The target is the regulatory protein GemA, from Gammaproteobacteria incertae sedis.

Target sequence: MTNQRHVALAKIHIAKKDLGMDEETYRAMLWTVARVHSAADLDDEGRQAVLAHLVARGAKVSTSHRGGQSRPPARARFIHHLWNRLADAGAVEHKSGLGAWLMSNTKRFHPQGTGWSKPEFLPDDLKNQIIEQLKQWAARDGVKWR

Starting antibody Fv, numbered sequentially along each chain: VH: QVQLQESGPGLVKPSETLSLTCTVSGGSISSDDNSWGWIRQPPGKGLEWIGSIRYPEEPSYNPSLKSRVTISVDTSKNQFSLKMNSMTAADTAVYYCARLGGGSPNSLFPGPSRGFDYWGQGTLVTVSS VL: QSALTQPPSVSGAPGQRVAISCTGSSANGGTSRLVHWYQQLPRTAPKLLIYGNKYRPSGVPDRFSGSQSGTSASLVITGLQPEDEADYFCQSKGGDGNSRVFGTGTKVTVL

Modelled complex:
């Protein structure tokens, strides 16, 4: 697993150099394709989507993974974004409290009864529910998140 | 029913260290979302936040005071303390301890942080030779 | 680092409406920080009056209300009473996310 991640990241680096992308263009591509600011934040699906995109633009790198459409980690990042905006406004006291809050509020859905402490590990339907709850919280308290 | 009470000397000589303690009753300093702070008010003037702490995290300090302030917690006595080095006449003030109330972590729809929702009565500290 | 700016004083007769502004609470690009309000009666500790721009703690009369618009927060006292004569302070998080910043304070005088 760590070996597959390293291989995919190396291929992305080679593809970036092959296309001659400057750093600004590369960062914009990462955001557009996978909703990350750094390749280090890509999950397996995100790395394959970025590779496929770069090959489609003409990079000469093999794609060994048969990936479907990219599933950007955008919902997990959006949960972090919403939480951080609530914290910056003072609606939540501490940014570091997301894990505890999330774990407490997802216990009843967790197979072992413990809850999830990281948005990245939430089932998709719970990600959607948590996003809507954070949006409602922001709206009630007048916190802008765009 | 949370109550806070400041204790410590009312007179401090210039260049010495102020040491104040806040005793908390009716609640626990180690509870989940609350922080505990020190605020001062020079006579006839406004309020200045000195710093706050959420046990067991590191304290936060007013940047203008940070070099000479230390806030600490003693969970066994349910107390938190302020030390301020190198006192001068400009540090003469009423010193308050206060709770910085968080929202409930167990609610999907908590209200916002409550600000400083409980205050001690304050203690006057005079810096004079 | 920057203080929240309030008028130094406001006054009104009993029964009138007074408003106190608090400016400097907004973050970069129109992101507002929630503002809390405190009442300090003479020779007493401050007391939380309004939190999160607009919420009243239990026991605070409904003649006290708060709001925020853009870069400014406001505390409004309607039906002004003699016991409302006090100093009023706003407060928010600082721009660094860790600091707490108080307003300059407003003395309310009941005529």
């Amino acid at each position: 697993m760590t070996n597959q991640r390293h291989v995919a990241l190396a291929k992305i680096h080679i593809a970036k150099k092959d296309l001659g992308m400057d750093e600004e263009t590369y960062r914009a591509m990462l955001w557009t394709v996978a909703r990350v600011h750094s390749a280090a934040d890509l999950d397996d699906e995100g790395r394959q989507a970025v590779l496929a995109h770069l090959v489609a633009r003409g990079a000469k790198v093999s794609t060994s993974h048969r990936g479907g459409q990219s599933r950007p980690p955008a919902r997990a990042r959006f949960i972090h974004h919403l939480w951080n905006r609530l914290a910056d406004a003072g609606a939540v006291e501490h940014k570091s409290g997301l894990g505890a809050w999330l774990m407490s509020n997802t216990k009843r859905f967790h197979p072992q009864g413990t809850g999830w402490s990281k948005p990245e590990f939430l089932p998709d339907d719970l990600k959607n529910q948590i996003i809507e709850q954070l949006k409602q919280w922001a709206a009630r308290d007048g916190v802008k998140w765009r | 029913q949370v109550q806070l009470q400041e204790s410590g000397p009312g007179l401090v000589k210039p260049s010495e260290t102020l040491s104040l303690t806040c005793t908390v009753s009716g609640g626990s300093i180690s509870s989940d979302d609350n922080s505990w702070g020190w605020i001062r008010q020079p006579p006839g003037k406004g309020l200045e936040w000195i710093g706050s702490i959420r046990y067991p995290e590191e304290p936060s300090y007013n940047p203008s005071l940070k070099s000479r302030v230390t806030i600490s917690v003693d969970t066994s006595k349910n107390q938190f303390s302020l030390k301020m080095n190198s006192m001068t006449a400009a540090d003469t003030a009423v010193y308050y301890c206060a709770r910085l109330g968080g929202g409930s972590p167990n609610s999907l729809f908590p209200g916002p942080s409550r600000g400083f929702d409980y205050w001690g009565q304050g203690t006057l500290v005079t810096v004079s030779s | 680092q920057s203080a929240l700016t309030q008028p130094p004083s406001v006054s009104g007769a009993p029964g009138q409406r007074v408003a106190i502004s608090c400016t400097g609470s907004s973050a970069n690009g129109g992101t507002s920080r929630l503002v809390h309000w405190y009442q300090q009666l003479p020779r007493t500790a401050p007391k939380l009056l309004i939190y999160g721009n607009k919420y009243r703690p239990s026991g605070v009369p409904d003649r006290f209300s708060g709001s925020q618009s853009g870069t400014s927060a406001s505390l409004v006292i309607t039906g002004l009473q003699p016991e409302d004569e006090a100093d009023y302070f706003c407060q928010s998080k600082g721009g660094d996310g860790n600091s707490r910043v108080f307003g300059t304070g407003t003395k309310v005088t009941v005529l």

All structures and effects on binding here are a model's predictions, not measurements.

## Step 1: Heavy 56 and light 100

What happens with heavy p.Pro56Phe / light p.Arg100Lys?

Prediction: The pair comes out ahead of the starting design and becomes the parent sequence, on which the next step builds. Light Lys100 keeps the salt bridge that arginine made to GemA's Glu93. Neither proline nor phenylalanine at heavy 56, in CDR-H2, touches the target consistently, so these contacts leave the gain unexplained.

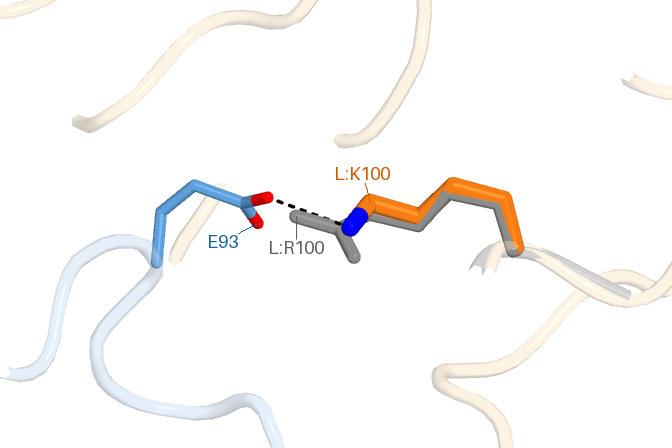
Light p.Arg100Lys by GemA's Glu93, with the old side chain gray, the new one orange and target residues blue. These views use one predicted model apiece and draw its polar contacts as dashes; the text goes by what most predictions agree on, which may be fewer bonds.

## Step 2: Heavy 54 and 113

How does heavy p.Arg54Lys/p.Ser113Asp fare?

Prediction: It falls far behind, and the model cannot place it reliably. In the parent, heavy Arg54 hydrogen-bonds to GemA's His94 and Ser96, while heavy Ser113, in CDR-H3, bonds to the target's Ala91 backbone and Glu93. Aspartate may be repelled by that glutamate, and lysine lacks arginine's flat, hydrogen-bonding head. Either could be responsible.

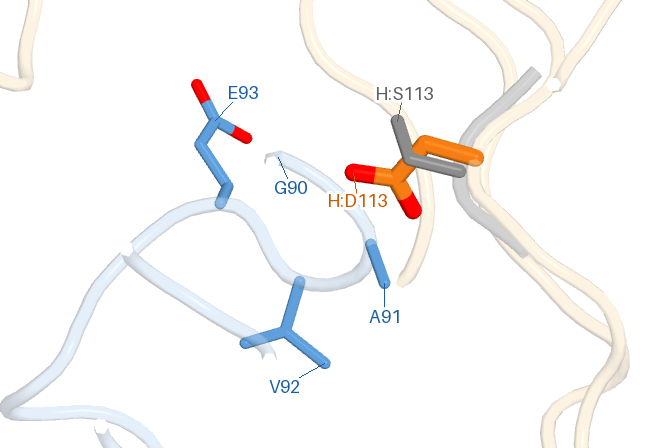
Heavy p.Ser113Asp beside GemA's Gly90, Ala91, Val92 and Glu93.

## Step 3: Heavy 33 and 60

What about two tyrosines, heavy p.Asp33Tyr/p.Ser60Tyr?

Prediction: This design scores above the parent and takes its place. Heavy Asp33, in CDR-H1, only grazed GemA's His94, whereas Tyr33 makes a backbone hydrogen bond with it. Heavy Pro105 also settles against the target's Ala100. Heavy 60 has no lasting contact before or after, so a better-seated CDR-H1 is a plausible but unproven explanation.

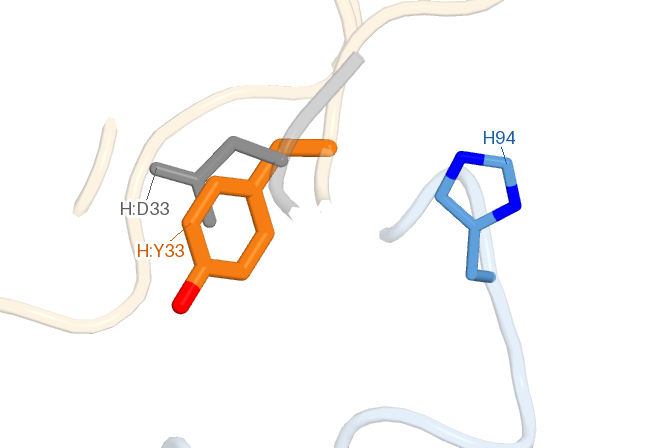
Heavy p.Asp33Tyr next to GemA's His94.

## Step 4: Heavy 105 and light 100

Where does heavy p.Pro105His / light p.Lys100Arg land?

Prediction: Behind the parent, which stays. Heavy His105 keeps proline's contacts with GemA's Ala100, Trp101, Ser104 and Asn105 and also reaches its Asp22. Light Arg100 still pairs with the target's Glu93. However, the antibody sits differently, and heavy Asn106 loses its hydrogen bond to target Ser104. An added contact need not mean a better fit.

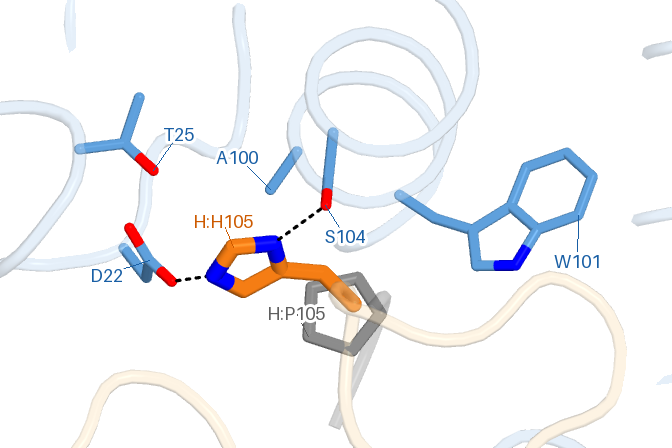
Heavy p.Pro105His with GemA's Asp22, Ala100, Trp101 and Ser104.

## Step 5: Heavy 106 and 110

How does CDR-H3 respond to heavy p.Asn106Thr/p.Pro110Leu?

Prediction: The variant is much less likely to bind, by the model, and is dropped. Heavy Thr106 merely brushes GemA's Ser104, where asparagine made a hydrogen bond. Heavy Leu110 still lies against target Trp137 but loses proline's backbone bond to target Arg140. Heavy Pro105 and Ser107 also let go of GemA's Trp101, suggesting that the loop depends on proline's rigid ring for its shape.

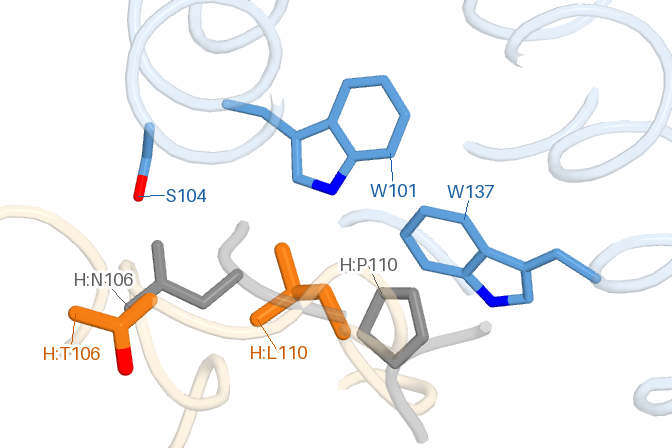
Heavy p.Asn106Thr/p.Pro110Leu near GemA's Trp101, Ser104 and Trp137.

## Step 6: Heavy 54 and 110

What comes of combining heavy p.Arg54Lys/p.Pro110Leu?

Prediction: It scores far below the parent, with no dependable binding position. The pair removes both the heavy-chain arginine resting on GemA's His94 and the proline resting on its Trp137. Each replacement has now featured in two large losses, which casts suspicion on both without separating their effects.

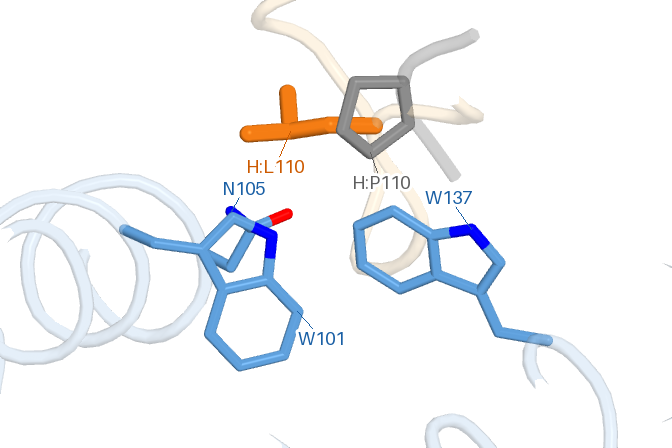
Heavy p.Pro110Leu with GemA's Trp101, Asn105 and Trp137.

## Step 7: Heavy 106 and light 28

What is the effect of heavy p.Asn106Gln / light p.Asn28Asp?

Prediction: It comes out about level, and the parent is kept. The longer heavy Gln106 gives up the hydrogen bond to GemA's Ser104, and heavy Pro105 slips off target Ala100. Light 28, in CDR-L1, makes no regular contact either way. The Ser104 bond therefore looks dispensable, which points tentatively to heavy Leu110 as the trouble in step 5.

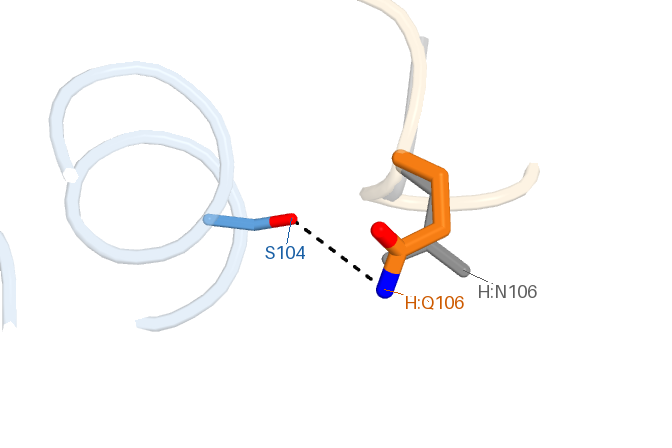
Heavy p.Asn106Gln beside GemA's Ser104.

## Step 8: Heavy 111 and 113

How do two arginines, heavy p.Gly111Arg/p.Ser113Arg, compare with the parent?

Prediction: They finish far behind and are discarded. Heavy Arg113 forms a salt bridge with GemA's Glu93 but loses serine's backbone bond to target Ala91, and heavy Arg111 only skims target Arg140. Heavy Tyr33 and Arg54 lose their hold on GemA's His94, as does heavy Leu100 on its Glu93. The added bulk probably costs more than the charge pairing returns.

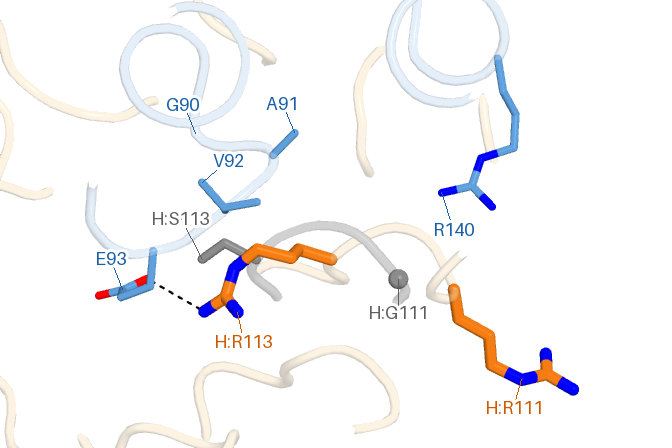
Heavy p.Gly111Arg/p.Ser113Arg along GemA's Gly90 to Glu93 and Arg140.

## Step 9: Heavy 108 and 114

What follows from heavy p.Leu108Pro/p.Arg114Thr?

Prediction: The design comes out far ahead and becomes the parent sequence. Heavy Leu108 had nestled against GemA's Trp101, Asn105 and Gln133, yet Pro108 has no stable contact, and neither residue at heavy 114 has one.

Instead, the antibody repositions. Heavy Tyr33 trades its bond with target His94 for packing against target Gly97 and Ala100, and heavy Arg54 now hydrogen-bonds to that histidine. Heavy Phe56 and Tyr60, introduced earlier, rest against GemA's His13 and His6. A reshaped CDR-H3 may permit this fit, though neither replacement can be credited alone.

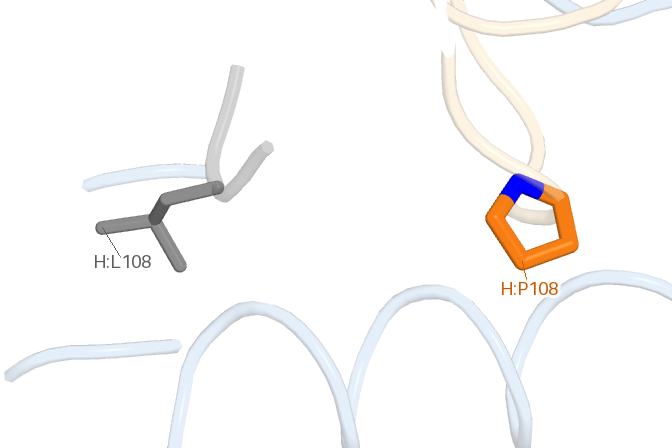
Heavy p.Leu108Pro, with no target residue close enough to draw.

## Step 10: Heavy 109 and light 34

How does the design take heavy p.Phe109Leu / light p.Leu34Glu?

Prediction: It drops far below the parent, and its placement becomes uncertain. Heavy Phe109 covered GemA's Ala100 and Ser104, which leucine may do less fully. Light Leu34 made a backbone bond to target Ala89 and lay against target Gly90, Ala91 and Asp141. Glutamate would bring a negative charge to those small nonpolar residues and an acid, probably a poor match.

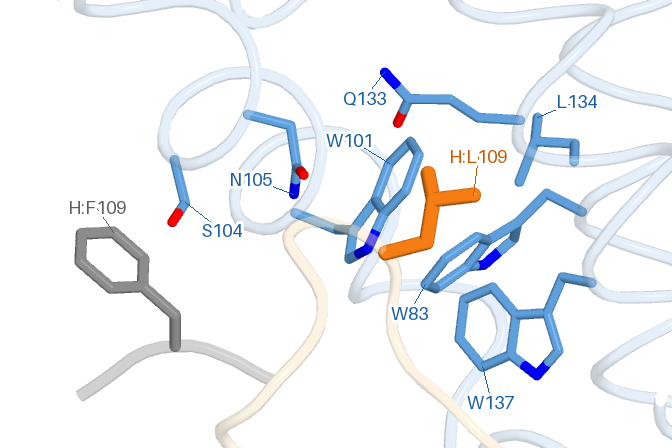
Heavy p.Phe109Leu laid onto the parent's pose, near GemA's Trp101, Ser104 and Trp137.

## Step 11: Heavy 59 and 113

What does heavy p.Pro59Val/p.Ser113Thr do?

Prediction: By the model, binding becomes much less likely, so the parent stands. Heavy Thr113 keeps the backbone bond to GemA's Ala91 and bonds to the backbone of its Gly90 and Glu93, but loses serine's close packing with target Val92 and Glu93. Heavy Val59 loses proline's faint touch on target His6. Threonine's extra methyl or a looser CDR-H2 might matter, but these modest changes hardly explain so large a drop.

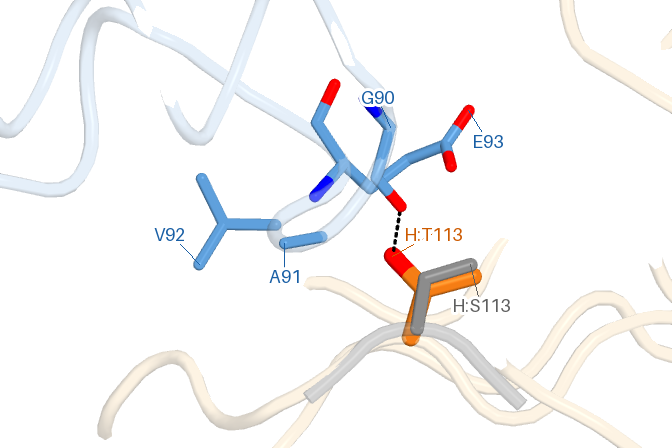
Heavy p.Ser113Thr beside GemA's Gly90 to Glu93.

## Step 12: Heavy 54 and 58

What if CDR-H2 carries heavy p.Arg54Ser/p.Glu58Asp?

Prediction: The variant trails the parent by a wide margin, and the model finds no convincing complex. Heavy Arg54 had engaged GemA's His94, while heavy Glu58 made a salt bridge to its Arg5 and a backbone bond with its His6. Both new side chains are shorter and may fail to reach, even though aspartate keeps the charge.

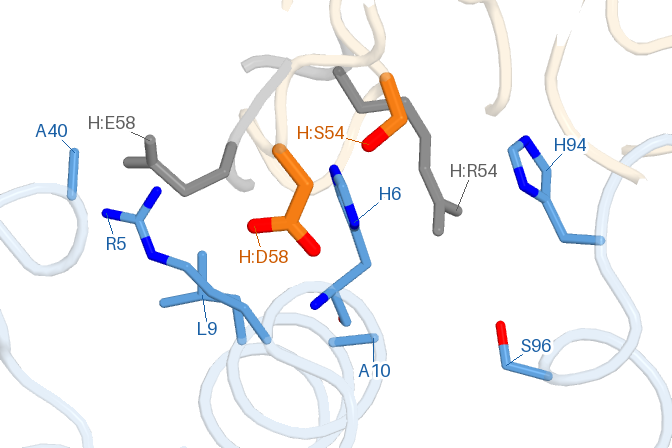
Heavy p.Arg54Ser/p.Glu58Asp laid onto the parent's pose, with GemA's Arg5, His6, His94 and Ser96.

## Step 13: Heavy 32 and 110

Where does heavy p.Asp32Ala/p.Pro110Asp end up?

Prediction: Far behind, and it is not kept. Heavy Asp32 hydrogen-bonded to GemA's His13 and paired with its Lys17, neither of which alanine's methyl can do. Heavy Pro110 fitted against target Gly97, Ala100 and Trp101, a nonpolar patch unlikely to suit aspartate. Both positions disengage, and the antibody moves.

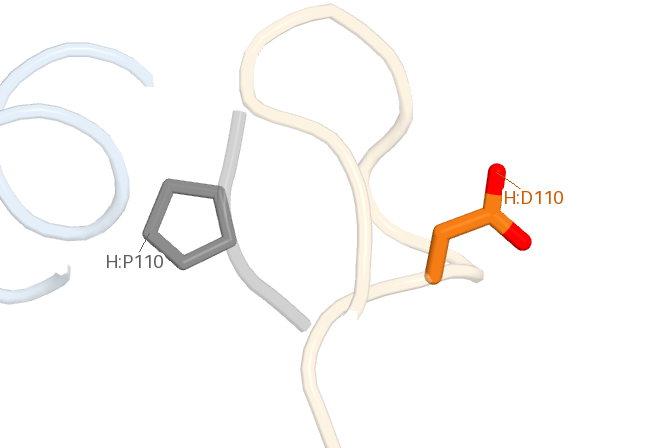
Heavy p.Pro110Asp, with no target residue near enough to show.

## Step 14: Heavy 58 and 111

What is the result of heavy p.Glu58Tyr/p.Gly111Ser?

Prediction: It scores far below the parent, which remains. Uncharged heavy Tyr58 loses glutamate's links to GemA's Arg5 and His6, and heavy Ser111, like glycine, has only glancing contact. Heavy Phe109 slides from target Ala100 and Ser104 back to target Gln133 and Gln136, its partners in the starting design. The Arg5 salt bridge may help hold the newer arrangement.

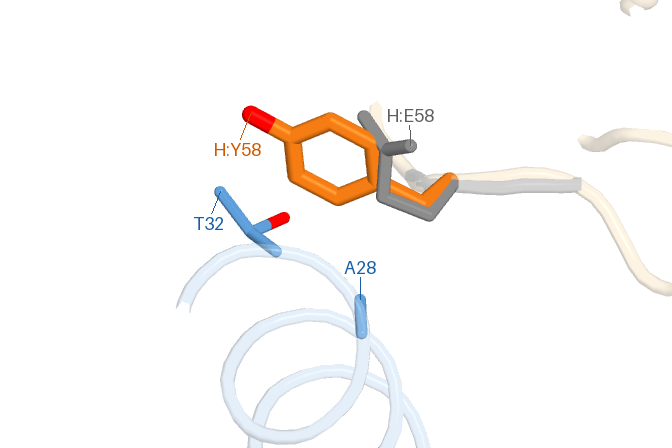
Heavy p.Glu58Tyr near GemA's Ala28 and Thr32.

## Step 15: Heavy 102 and light 55

How does heavy p.Gly102Pro / light p.Tyr55His turn out?

Prediction: It lands far behind and is set aside. Light His55, in CDR-L2, preserves tyrosine's hydrogen bond to GemA's Asp141. Heavy Pro102 loses glycine's slight contact with target Glu93, and heavy Tyr33 leaves target Gly97 to bond with target His94 again. Proline may strain CDR-H3 here, but the contacts alone do not account for the size of the loss.

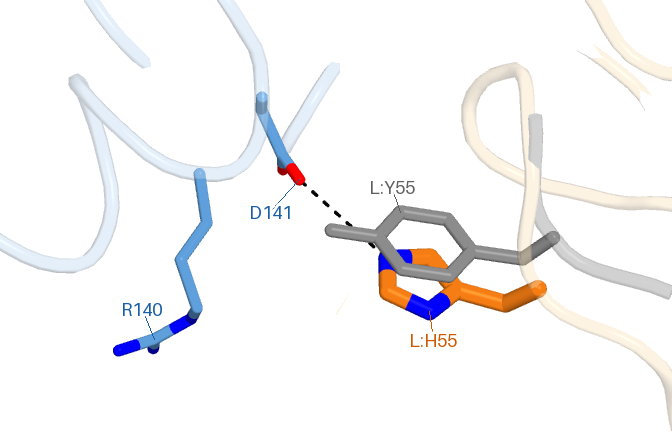
Light p.Tyr55His with GemA's Arg140 and Asp141.

## What GemA wants from a binder

The best design comes from step 9 and is far ahead of the start in the prediction, with a confidently modelled interface. It carries heavy p.Asp33Tyr/p.Pro56Phe/p.Ser60Tyr/p.Leu108Pro/p.Arg114Thr and light p.Arg100Lys.

Final sequence: VH: QVQLQESGPGLVKPSETLSLTCTVSGGSISSDYNSWGWIRQPPGKGLEWIGSIRYFEEPYYNPSLKSRVTISVDTSKNQFSLKMNSMTAADTAVYYCARLGGGSPNSPFPGPSTGFDYWGQGTLVTVSS VL: QSALTQPPSVSGAPGQRVAISCTGSSANGGTSRLVHWYQQLPRTAPKLLIYGNKYRPSGVPDRFSGSQSGTSASLVITGLQPEDEADYFCQSKGGDGNSKVFGTGTKVTVL

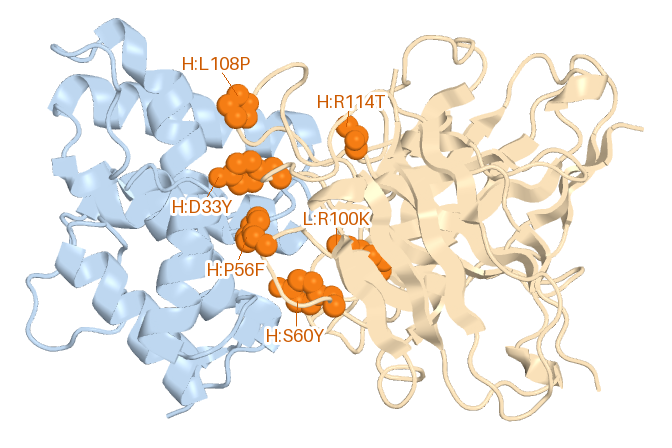
The final complex, with GemA pale blue, the antibody pale orange and side chains that differ from the start as orange spheres.

Because replacements came in pairs, preferences at single positions are inferences. Along GemA's N-terminal helix, the predictions favor acids and rings from the heavy chain: Glu58 for target Arg5, Asp32 for target His13 and Lys17, and Tyr55, Phe56 and Tyr60 against target His13 and His6.

At GemA's loop from Gly90 to His94, they favor a small polar serine at heavy 113, arginine at heavy 54, nonpolar leucine at light 34 and a positive lysine at light 100. Heavy Tyr33, Phe109 and Pro110 supply rings for the target's helical face from Gly97 to Ser104, while light Tyr55 hydrogen-bonds to target Asp141. Heavy Pro108 and Thr114 are favored together despite making no lasting contact.

The predictions argue against bulk or charge at heavy 113, shortening or neutralizing heavy Glu58, acids facing nonpolar patches, and replacing heavy Arg54, Pro110, Gly102 or Gly111. Above all, they favor keeping these patches engaged together over adding any one contact.